Tuning a helical minibinder against a plant prolyl isomerase

The starting design is a 63-residue minibinder with two helices, the first of which lies along its target, a peptidyl-prolyl cis-trans isomerase from a flowering plant.

Target: MSSAAAAGAGAGEETVRASHILIKHEGSRRKSSWKDPEGRVISATTRADAAARLGGLRDQILAGGASFADIAAQHSDCSSARRGGDLGTFGRRQMQKPFEDATYALKVGEISDIIDTESGVHIILRTA

Starting design: QRNILNFHEKEDILWEQYELKKRELKKLEKEDPGDKEAYFKIKKEMNSLLKKIEYLKYKFYNQ

A model of the two together, with the target as the first chain:
């Protein structure tokens, strides 16, 4: 039985798999997370600060000093942190548009630039 | 339409609630360690949240 994860994708369309690291900020649609369930840190964090922090984490990963999954587990505001940032397999029209577009533009194994969505700022690792 | 996005948003909310209860339990243990009734009530609520998370995962991966 195939996964229902691609239910929104058209027949024959390519699916992708990705992991991400999300840093929320004062502009995020939901200003709380498992790391900050009261939202005090998130509400005091500007987008620019969140992006700068995420850029530093991205640099650490690209330099080989830390794995993407370990950084996600420690720092991501998404509950997928418990899975090293893995979001599973998805097709088009199943994620926020900026996230979808960035993911489909990546080669497998590639990490995106910093991406803005209503959720916050992300970096994305395409894994399939 | 956005089943994977909805799954992650619902999972996020449940984990936030769990972490709030976990903080409440730690506060109780420091401030009133002998109140076993309050302790058990918070633990029961935490276990209920974990069951909701497992059911949410089951629904998502078996659709």
């Amino acid at each position: 039985m195939s996964s229902a994860a691609a239910a929104g994708a058209g027949a024959g369309e390519e699916t992708v798999r990705a992991s991400h690291i999300l840093i929320k900020h004062e502009g995020s649609r939901r200003k709380s997370s498992w790391k900050d369930p009261e939202g005090r840190v998130i509400s005091a964090t500007t987008r620019a600060d969140a992006a700068a922090r995420l850029g530093g984490l991205r640099d650490q990963i690209l330099a080989g000093g830390a794995s993407f999954a370990d950084i996600a587990a420690q720092h991501s505001d998404c509950s997928s942190a418990r899975r090293g940032g893995d979001l599973g397999t998805f097709g088009r029209r199943q994620m926020q548009k900026p996230f979808e577009d960035a993911t489909y533009a990546l080669k497998v194994g590639e990490i995106s630039d910093i991406i803005d969505t209503e959720s916050g700022v992300h970096i994305i690792l395409r894994t399939a | 339409q956005r089943n994977i996005l909805n799954f992650h948003e619902k999972e996020d909310i449940l984990w936030e609630q769990y972490e709030l209860k976990k903080r409440e339990l730690k506060k109780l243990e420091k401030e009133d360690p002998g109140d076993k009734e309050a302790y058990f009530k918070i633990k029961k609520e935490m276990n209920s949240l974990l069951k909701k998370i497992e059911y949410l995962k089951y629904k998502f991966y078996n659709q």

One end of that helix meets the target's Phe90 and Met95, the middle crosses Ser79, Arg82 and Arg83, and the far end follows the target loop from Arg29 to Pro37. All structures and binding changes here come from computer prediction, with nothing measured at the bench. Each candidate makes two substitutions in the binder and is compared with the template, the best design so far.

1. Phe7→Glu changes a residue that grazes the target's Arg83, and Trp15→Arg replaces a ring resting against its Ser79 and Arg82. The result is a large predicted loss, with no reliable placement of the binder. Trading a broad ring for a positive charge beside the target's Arg82 is a plausible cause.

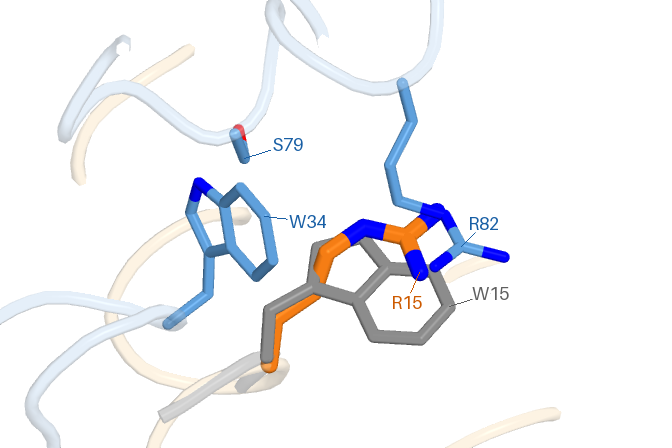
Trp15→Arg near target Trp34, Ser79 and Arg82, with the old side chain gray, the new one orange and target residues blue. Dashes in these pictures mark polar contacts in a single prediction; only those that persist from model to model count as bonds in the text.

2. Asn3→Thr alters a residue with no lasting target contact. Glu16→Asp shortens one that pairs with the target's Arg30, hydrogen-bonds to Ser32 and touches Ser33. Predicted binding is greatly reduced. Asp16 keeps those partners and adds a bond to the target's Trp34 backbone, but the binder's His8 and Glu11 lose hydrogen bonds. The shorter acid may pull the helix out of position.

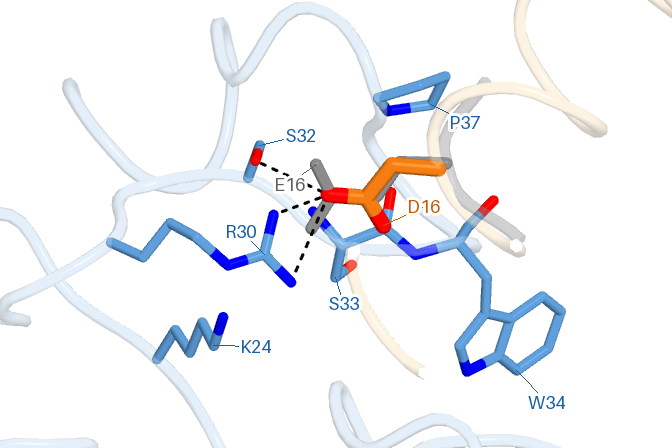
Glu16→Asp among target Arg30, Ser32, Ser33 and Trp34.

3. Glu11→Ala removes a hydrogen bond to the target's Ser79 and a salt bridge to Arg83, while Leu20→Phe enlarges a residue lying against target Pro37. The pair is predicted to weaken binding sharply, and the docking becomes uncertain. Alanine can make neither polar contact, though the bulkier ring may also contribute.

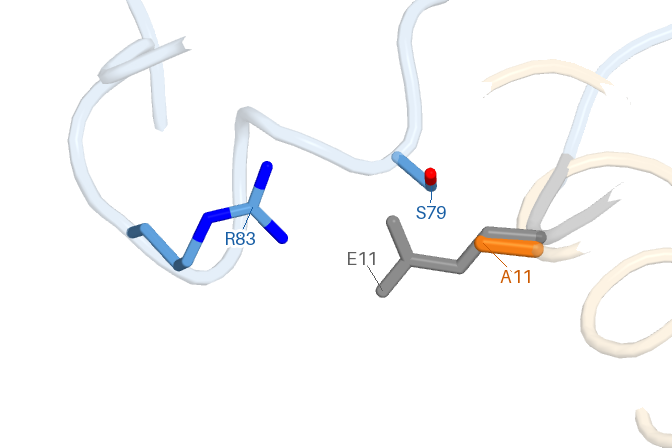
Glu11→Ala beside target Ser79 and Arg83.

4. His8→Gln replaces a ring that hydrogen-bonds to the target's Arg83 and Leu87 backbone, and Glu9→Trp replaces the salt-bridge partner of its Arg29. A large predicted loss follows, without a dependable pose. Disturbing two neighboring polar anchors is probably too much, although their shares cannot be separated.

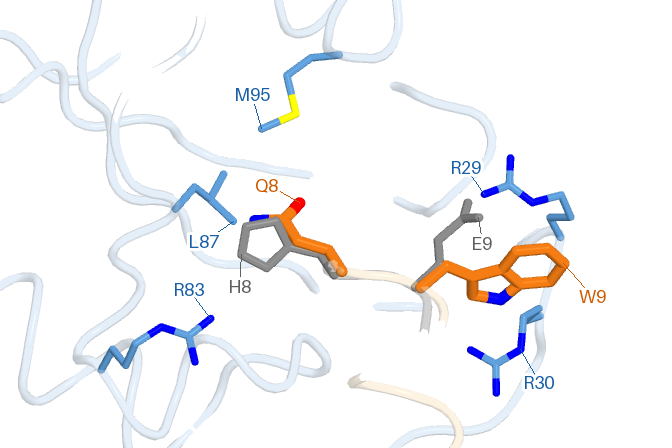
His8→Gln and Glu9→Trp, overlaid on the template's pose, near target Arg29, Arg83 and Leu87.

5. Asp12→Asn neutralizes a residue hydrogen-bonded to the side chain and backbone of target Ser79. Ile13→Tyr changes one nestled against target Arg30. Predicted binding falls steeply. Asn12 retains both bonds, but Tyr13 only skims Arg30, and the binder's His8 loses its bond to target Arg83. Poorer packing or the missing charge on this arginine-rich surface could be responsible.

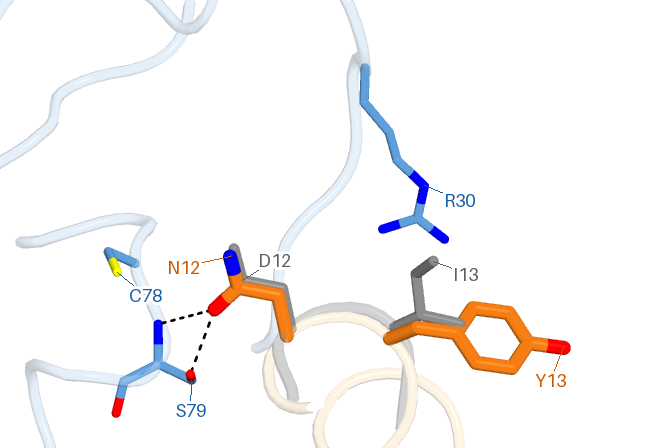
Asp12→Asn and Ile13→Tyr with target Arg30, Cys78 and Ser79.

6. Glu11→Gly strips away the side chain that holds the target's Ser79 and Arg83, and Phe60→Tyr modifies a ring that brushes target Ala4. Predicted binding is much reduced, with no settled arrangement of the complex. Glycine offers no acid and tends to destabilize helices, making it the likelier culprit.

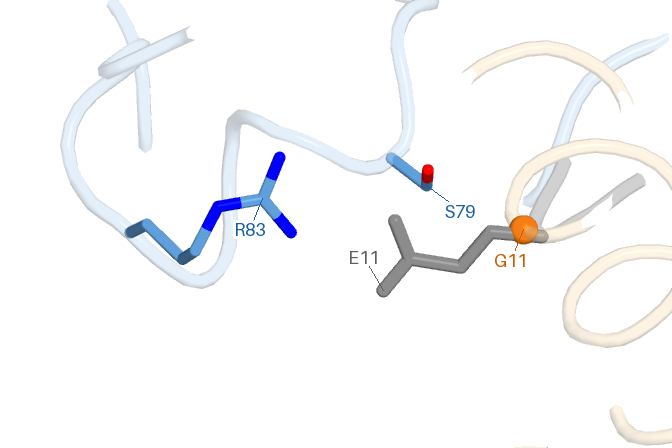
Glu11→Gly next to target Ser79 and Arg83.

7. Glu9→Gln takes the charge from the partner of target Arg29, and Arg23→Trp replaces a side chain lying against target Pro37. This brings a large predicted loss, and the binder cannot be placed with confidence. The missing salt bridge may matter, as may a bulky ring beside the loop.

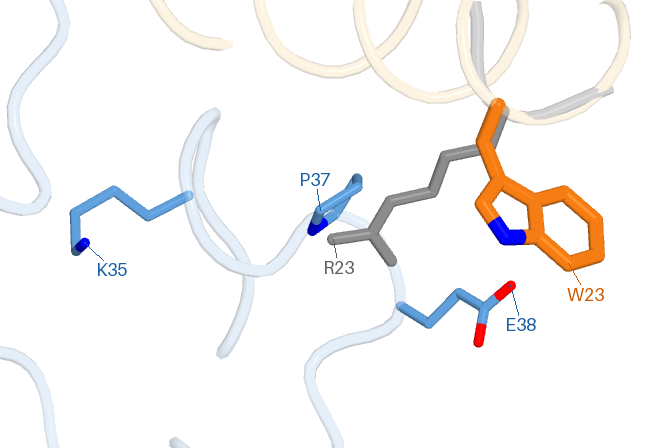
Arg23→Trp, overlaid on the template's pose, near target Lys35, Pro37 and Glu38.

8. Arg2→Tyr changes a residue in faint contact with the target's Gln94, and Ile4→Tyr changes one tucked against its Phe90, Gln94 and Met95. The candidate is predicted to weaken binding severely, and its pose is unreliable. Tyrosine may be a poor shape for the largely nonpolar patch that isoleucine occupies.

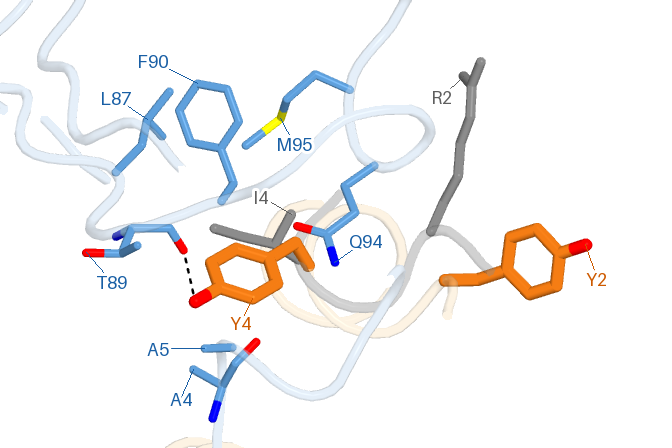
Ile4→Tyr and Arg2→Tyr by target Phe90, Gln94 and Met95.

9. Ile13→Asp puts an acid where isoleucine leans on the target's Arg30, and Gln63→Glu alters the binder's free end. Predicted binding is reduced. Asp13 stays against Arg30 and forms a salt bridge with it, yet the binder's His8 loses its bond to target Arg83. The new charge pair apparently fails to repay what is disturbed elsewhere.

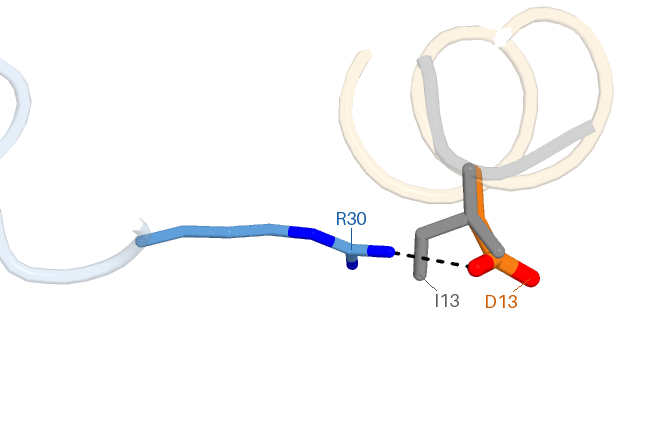
Ile13→Asp beside target Arg30.

10. Ile4→Tyr, at the target's Phe90 and Met95 patch, now comes with Arg23→His, which replaces a contact with target Pro37. The predicted loss is large, and no convincing pose emerges. Two poor candidates now share Tyr4, which casts suspicion on it without clearing its companions.

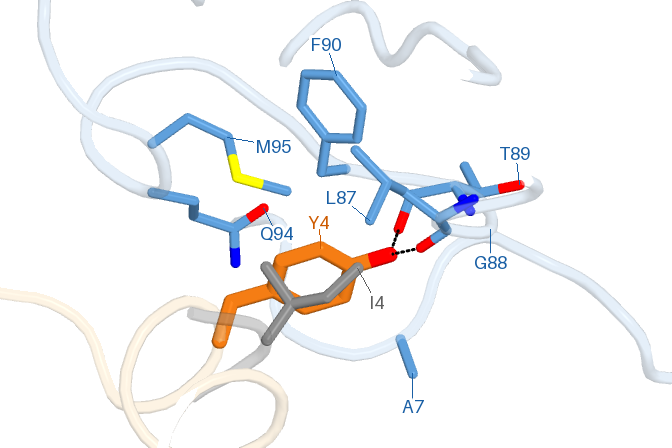
Ile4→Tyr among target Leu87, Phe90, Gln94 and Met95.

11. Gln1→Tyr changes a residue that lightly meets the target's Gly8 and Gln94. Trp15→His shrinks the ring covering its Ser79 and Arg82. Predicted binding drops heavily, leaving the binder's position in doubt. Histidine, like arginine earlier, probably cannot replace tryptophan's broad surface.

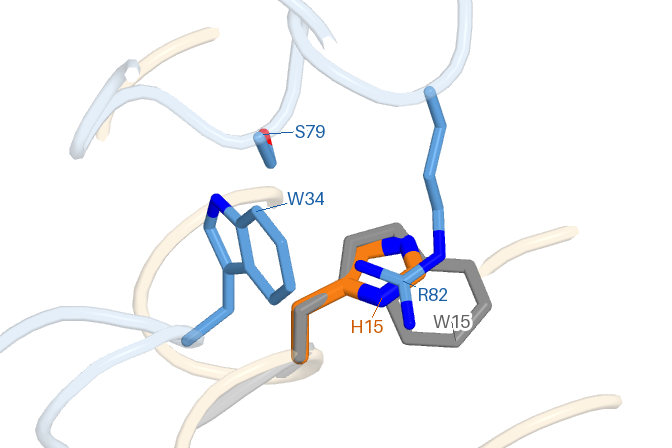
Trp15→His, overlaid on the template's pose, near target Trp34, Ser79 and Arg82.

12. Arg2→Met replaces a glancing contact with the target's Gln94, and Arg23→Val shortens the side chain against its Pro37. Predicted binding is improved, and this candidate becomes the template, carrying both substitutions forward. Met2 has no steady partner, and Val23 only brushes target Pro37 and Glu38, so these contacts do not explain the gain. Shedding positive charge near a basic surface may help, though earlier candidates lacking one or the other arginine fare badly.

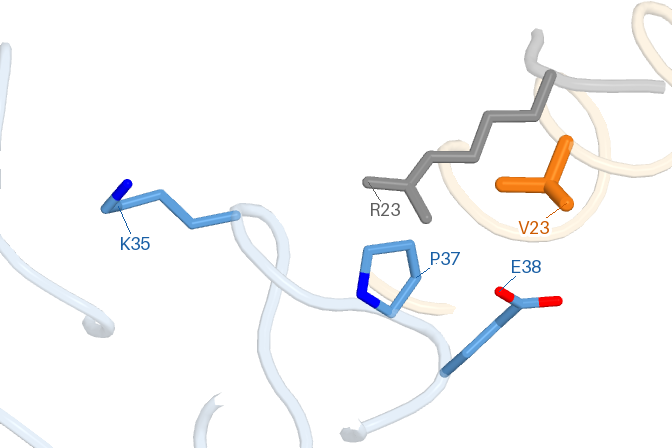
Arg23→Val near target Lys35, Pro37 and Glu38.

13. Ile4→Thr changes a residue that, in the new template, touches the target's Gly88, Phe90, Gln94 and Met95. Gln63→Thr lies away from the interface. Together they give a large predicted loss. Thr4 keeps only Phe90 and Met95, while the binder's Leu5 picks up a backbone bond to target Gln94 and contact with Gln96. The smaller, more polar threonine likely fills the patch less well.

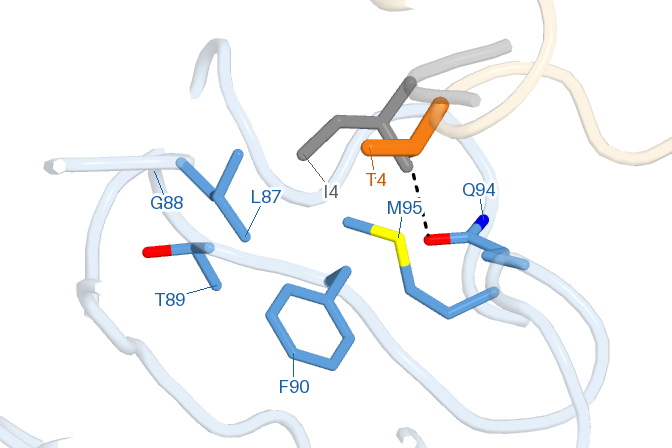
Ile4→Thr with target Gly88, Phe90, Gln94 and Met95.

14. His8→Met replaces the ring bonded to the target's Arg83 and Leu87 backbone, and Asn62→Ile changes a residue with no regular partner. This is predicted to weaken binding. Met8 lies against target Leu87 and Met95 but makes neither hydrogen bond, suggesting that nonpolar contact is an incomplete replacement.

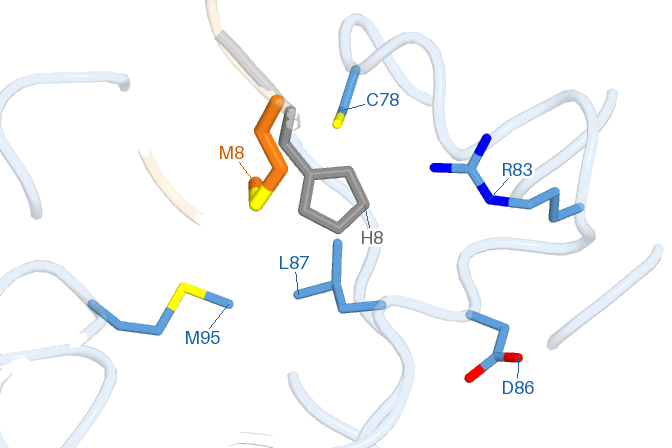
His8→Met amid target Arg83, Leu87 and Met95.

15. Glu11→Gln removes the charge facing the target's Ser79 and Arg83. Phe60→Ser changes a residue with no stable target contact in this template. Predicted binding is far lower, and the pose is uncertain. Glutamine preserves glutamate's length, so the lost salt bridge is a reasonable suspect, though serine could also loosen the binder's fold.

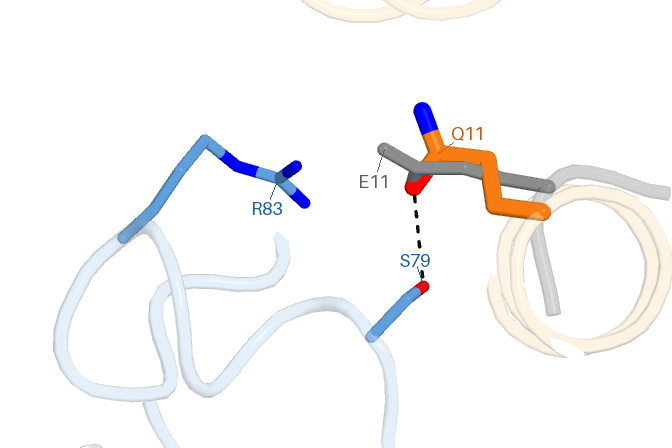
Glu11→Gln facing target Ser79 and Arg83.

16. Ile4→Phe enlarges the residue on the target's Phe90 and Met95 patch, and Glu11→Asp shortens the acid at its Ser79 and Arg83. The outcome is a large predicted loss. Phe4 extends its reach to target Leu87 and Thr89, and Asp11 keeps both polar bonds, though it no longer rests against Ser79. The contacts offer little explanation, but exact side-chain shape may matter at either position.

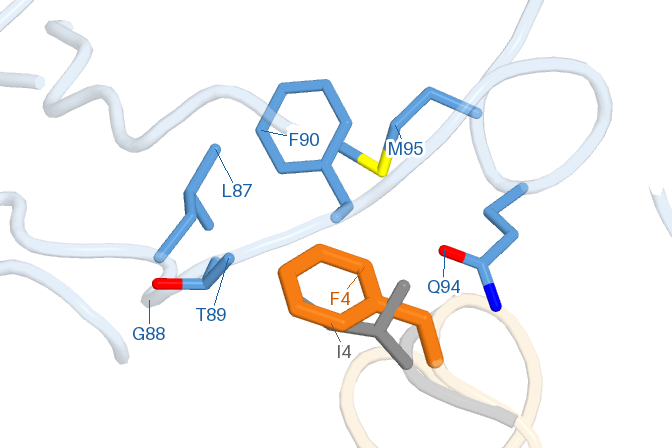
Ile4→Phe among target Leu87, Gly88, Thr89, Phe90, Gln94 and Met95.

17. Leu5→Phe enlarges a residue touching the target's Met95. Glu19→Tyr replaces one that lies against its Trp34 and Pro37 and forms a salt bridge with Arg82. The pair yields a predicted gain, and both substitutions are kept. Phe5 reaches target Gln96 as well as Met95, while Tyr19 stays against Trp34 and Pro37 and hydrogen-bonds to Arg82. The binder's Ile4 slips off target Gln94, and its Glu11 sits less snugly on Ser79. Added aromatic surface may outweigh these losses, though neither ring can be credited alone.

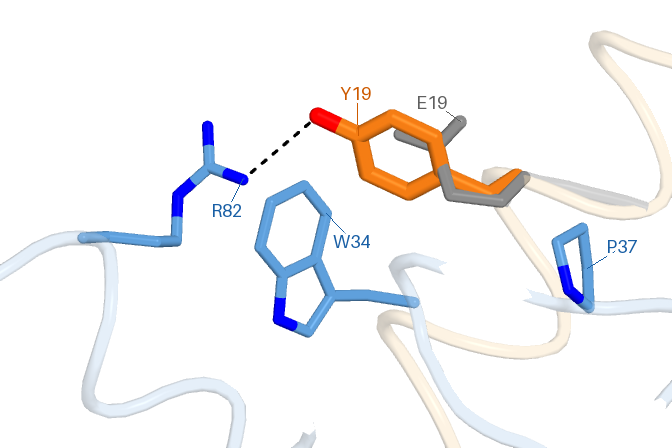
Glu19→Tyr with target Trp34, Pro37 and Arg82.

The best design overall combines Arg2→Met, Leu5→Phe, Glu19→Tyr and Arg23→Val. Its predicted binding is improved over the start, and its interface is modelled with confidence.

Final design: QMNIFNFHEKEDILWEQYYLKKVELKKLEKEDPGDKEAYFKIKKEMNSLLKKIEYLKYKFYNQ

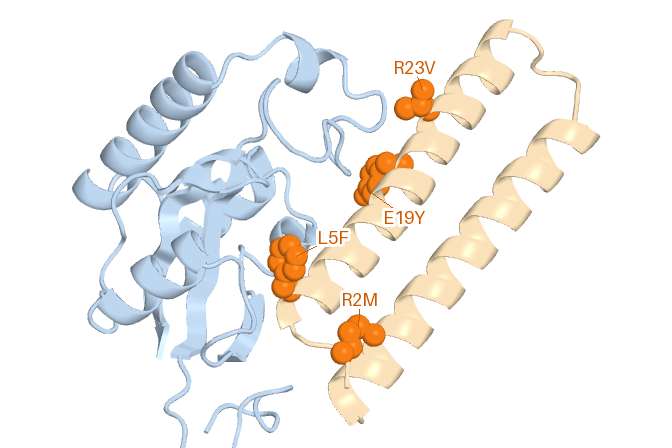
The final complex, with the target pale blue, the binder pale orange and side chains that differ from the start as orange spheres.

For this target, the predictions favor a helix with a polar middle and snug packing at both ends, although paired substitutions leave each position's role an inference. At one end, the binder's Ile4 supplies a branched nonpolar side chain for the target's Phe90 and Met95, with Phe5 alongside. In the middle, binder His8 hydrogen-bonds to target Arg83 and Leu87, Glu11 and Asp12 hold target Ser79, and Trp15 covers target Arg82. The binder's Glu9, Glu11 and Glu16 provide full-length acids for target Arg29, Arg83 and Arg30, respectively, and its Ile13 gives Arg30 a nonpolar surface. At the far end, binder Tyr19 and Leu20 cover target Pro37 next to a small Val23, and binder Lys27 pairs with target Glu38.

The predictions argue against shortening or neutralizing those central acids, replacing the binder's His8 or Trp15, and putting a ring or a small polar residue at its position 4. They also caution against adding contacts for their own sake, since a new salt bridge or a wider footprint can accompany weaker predicted binding.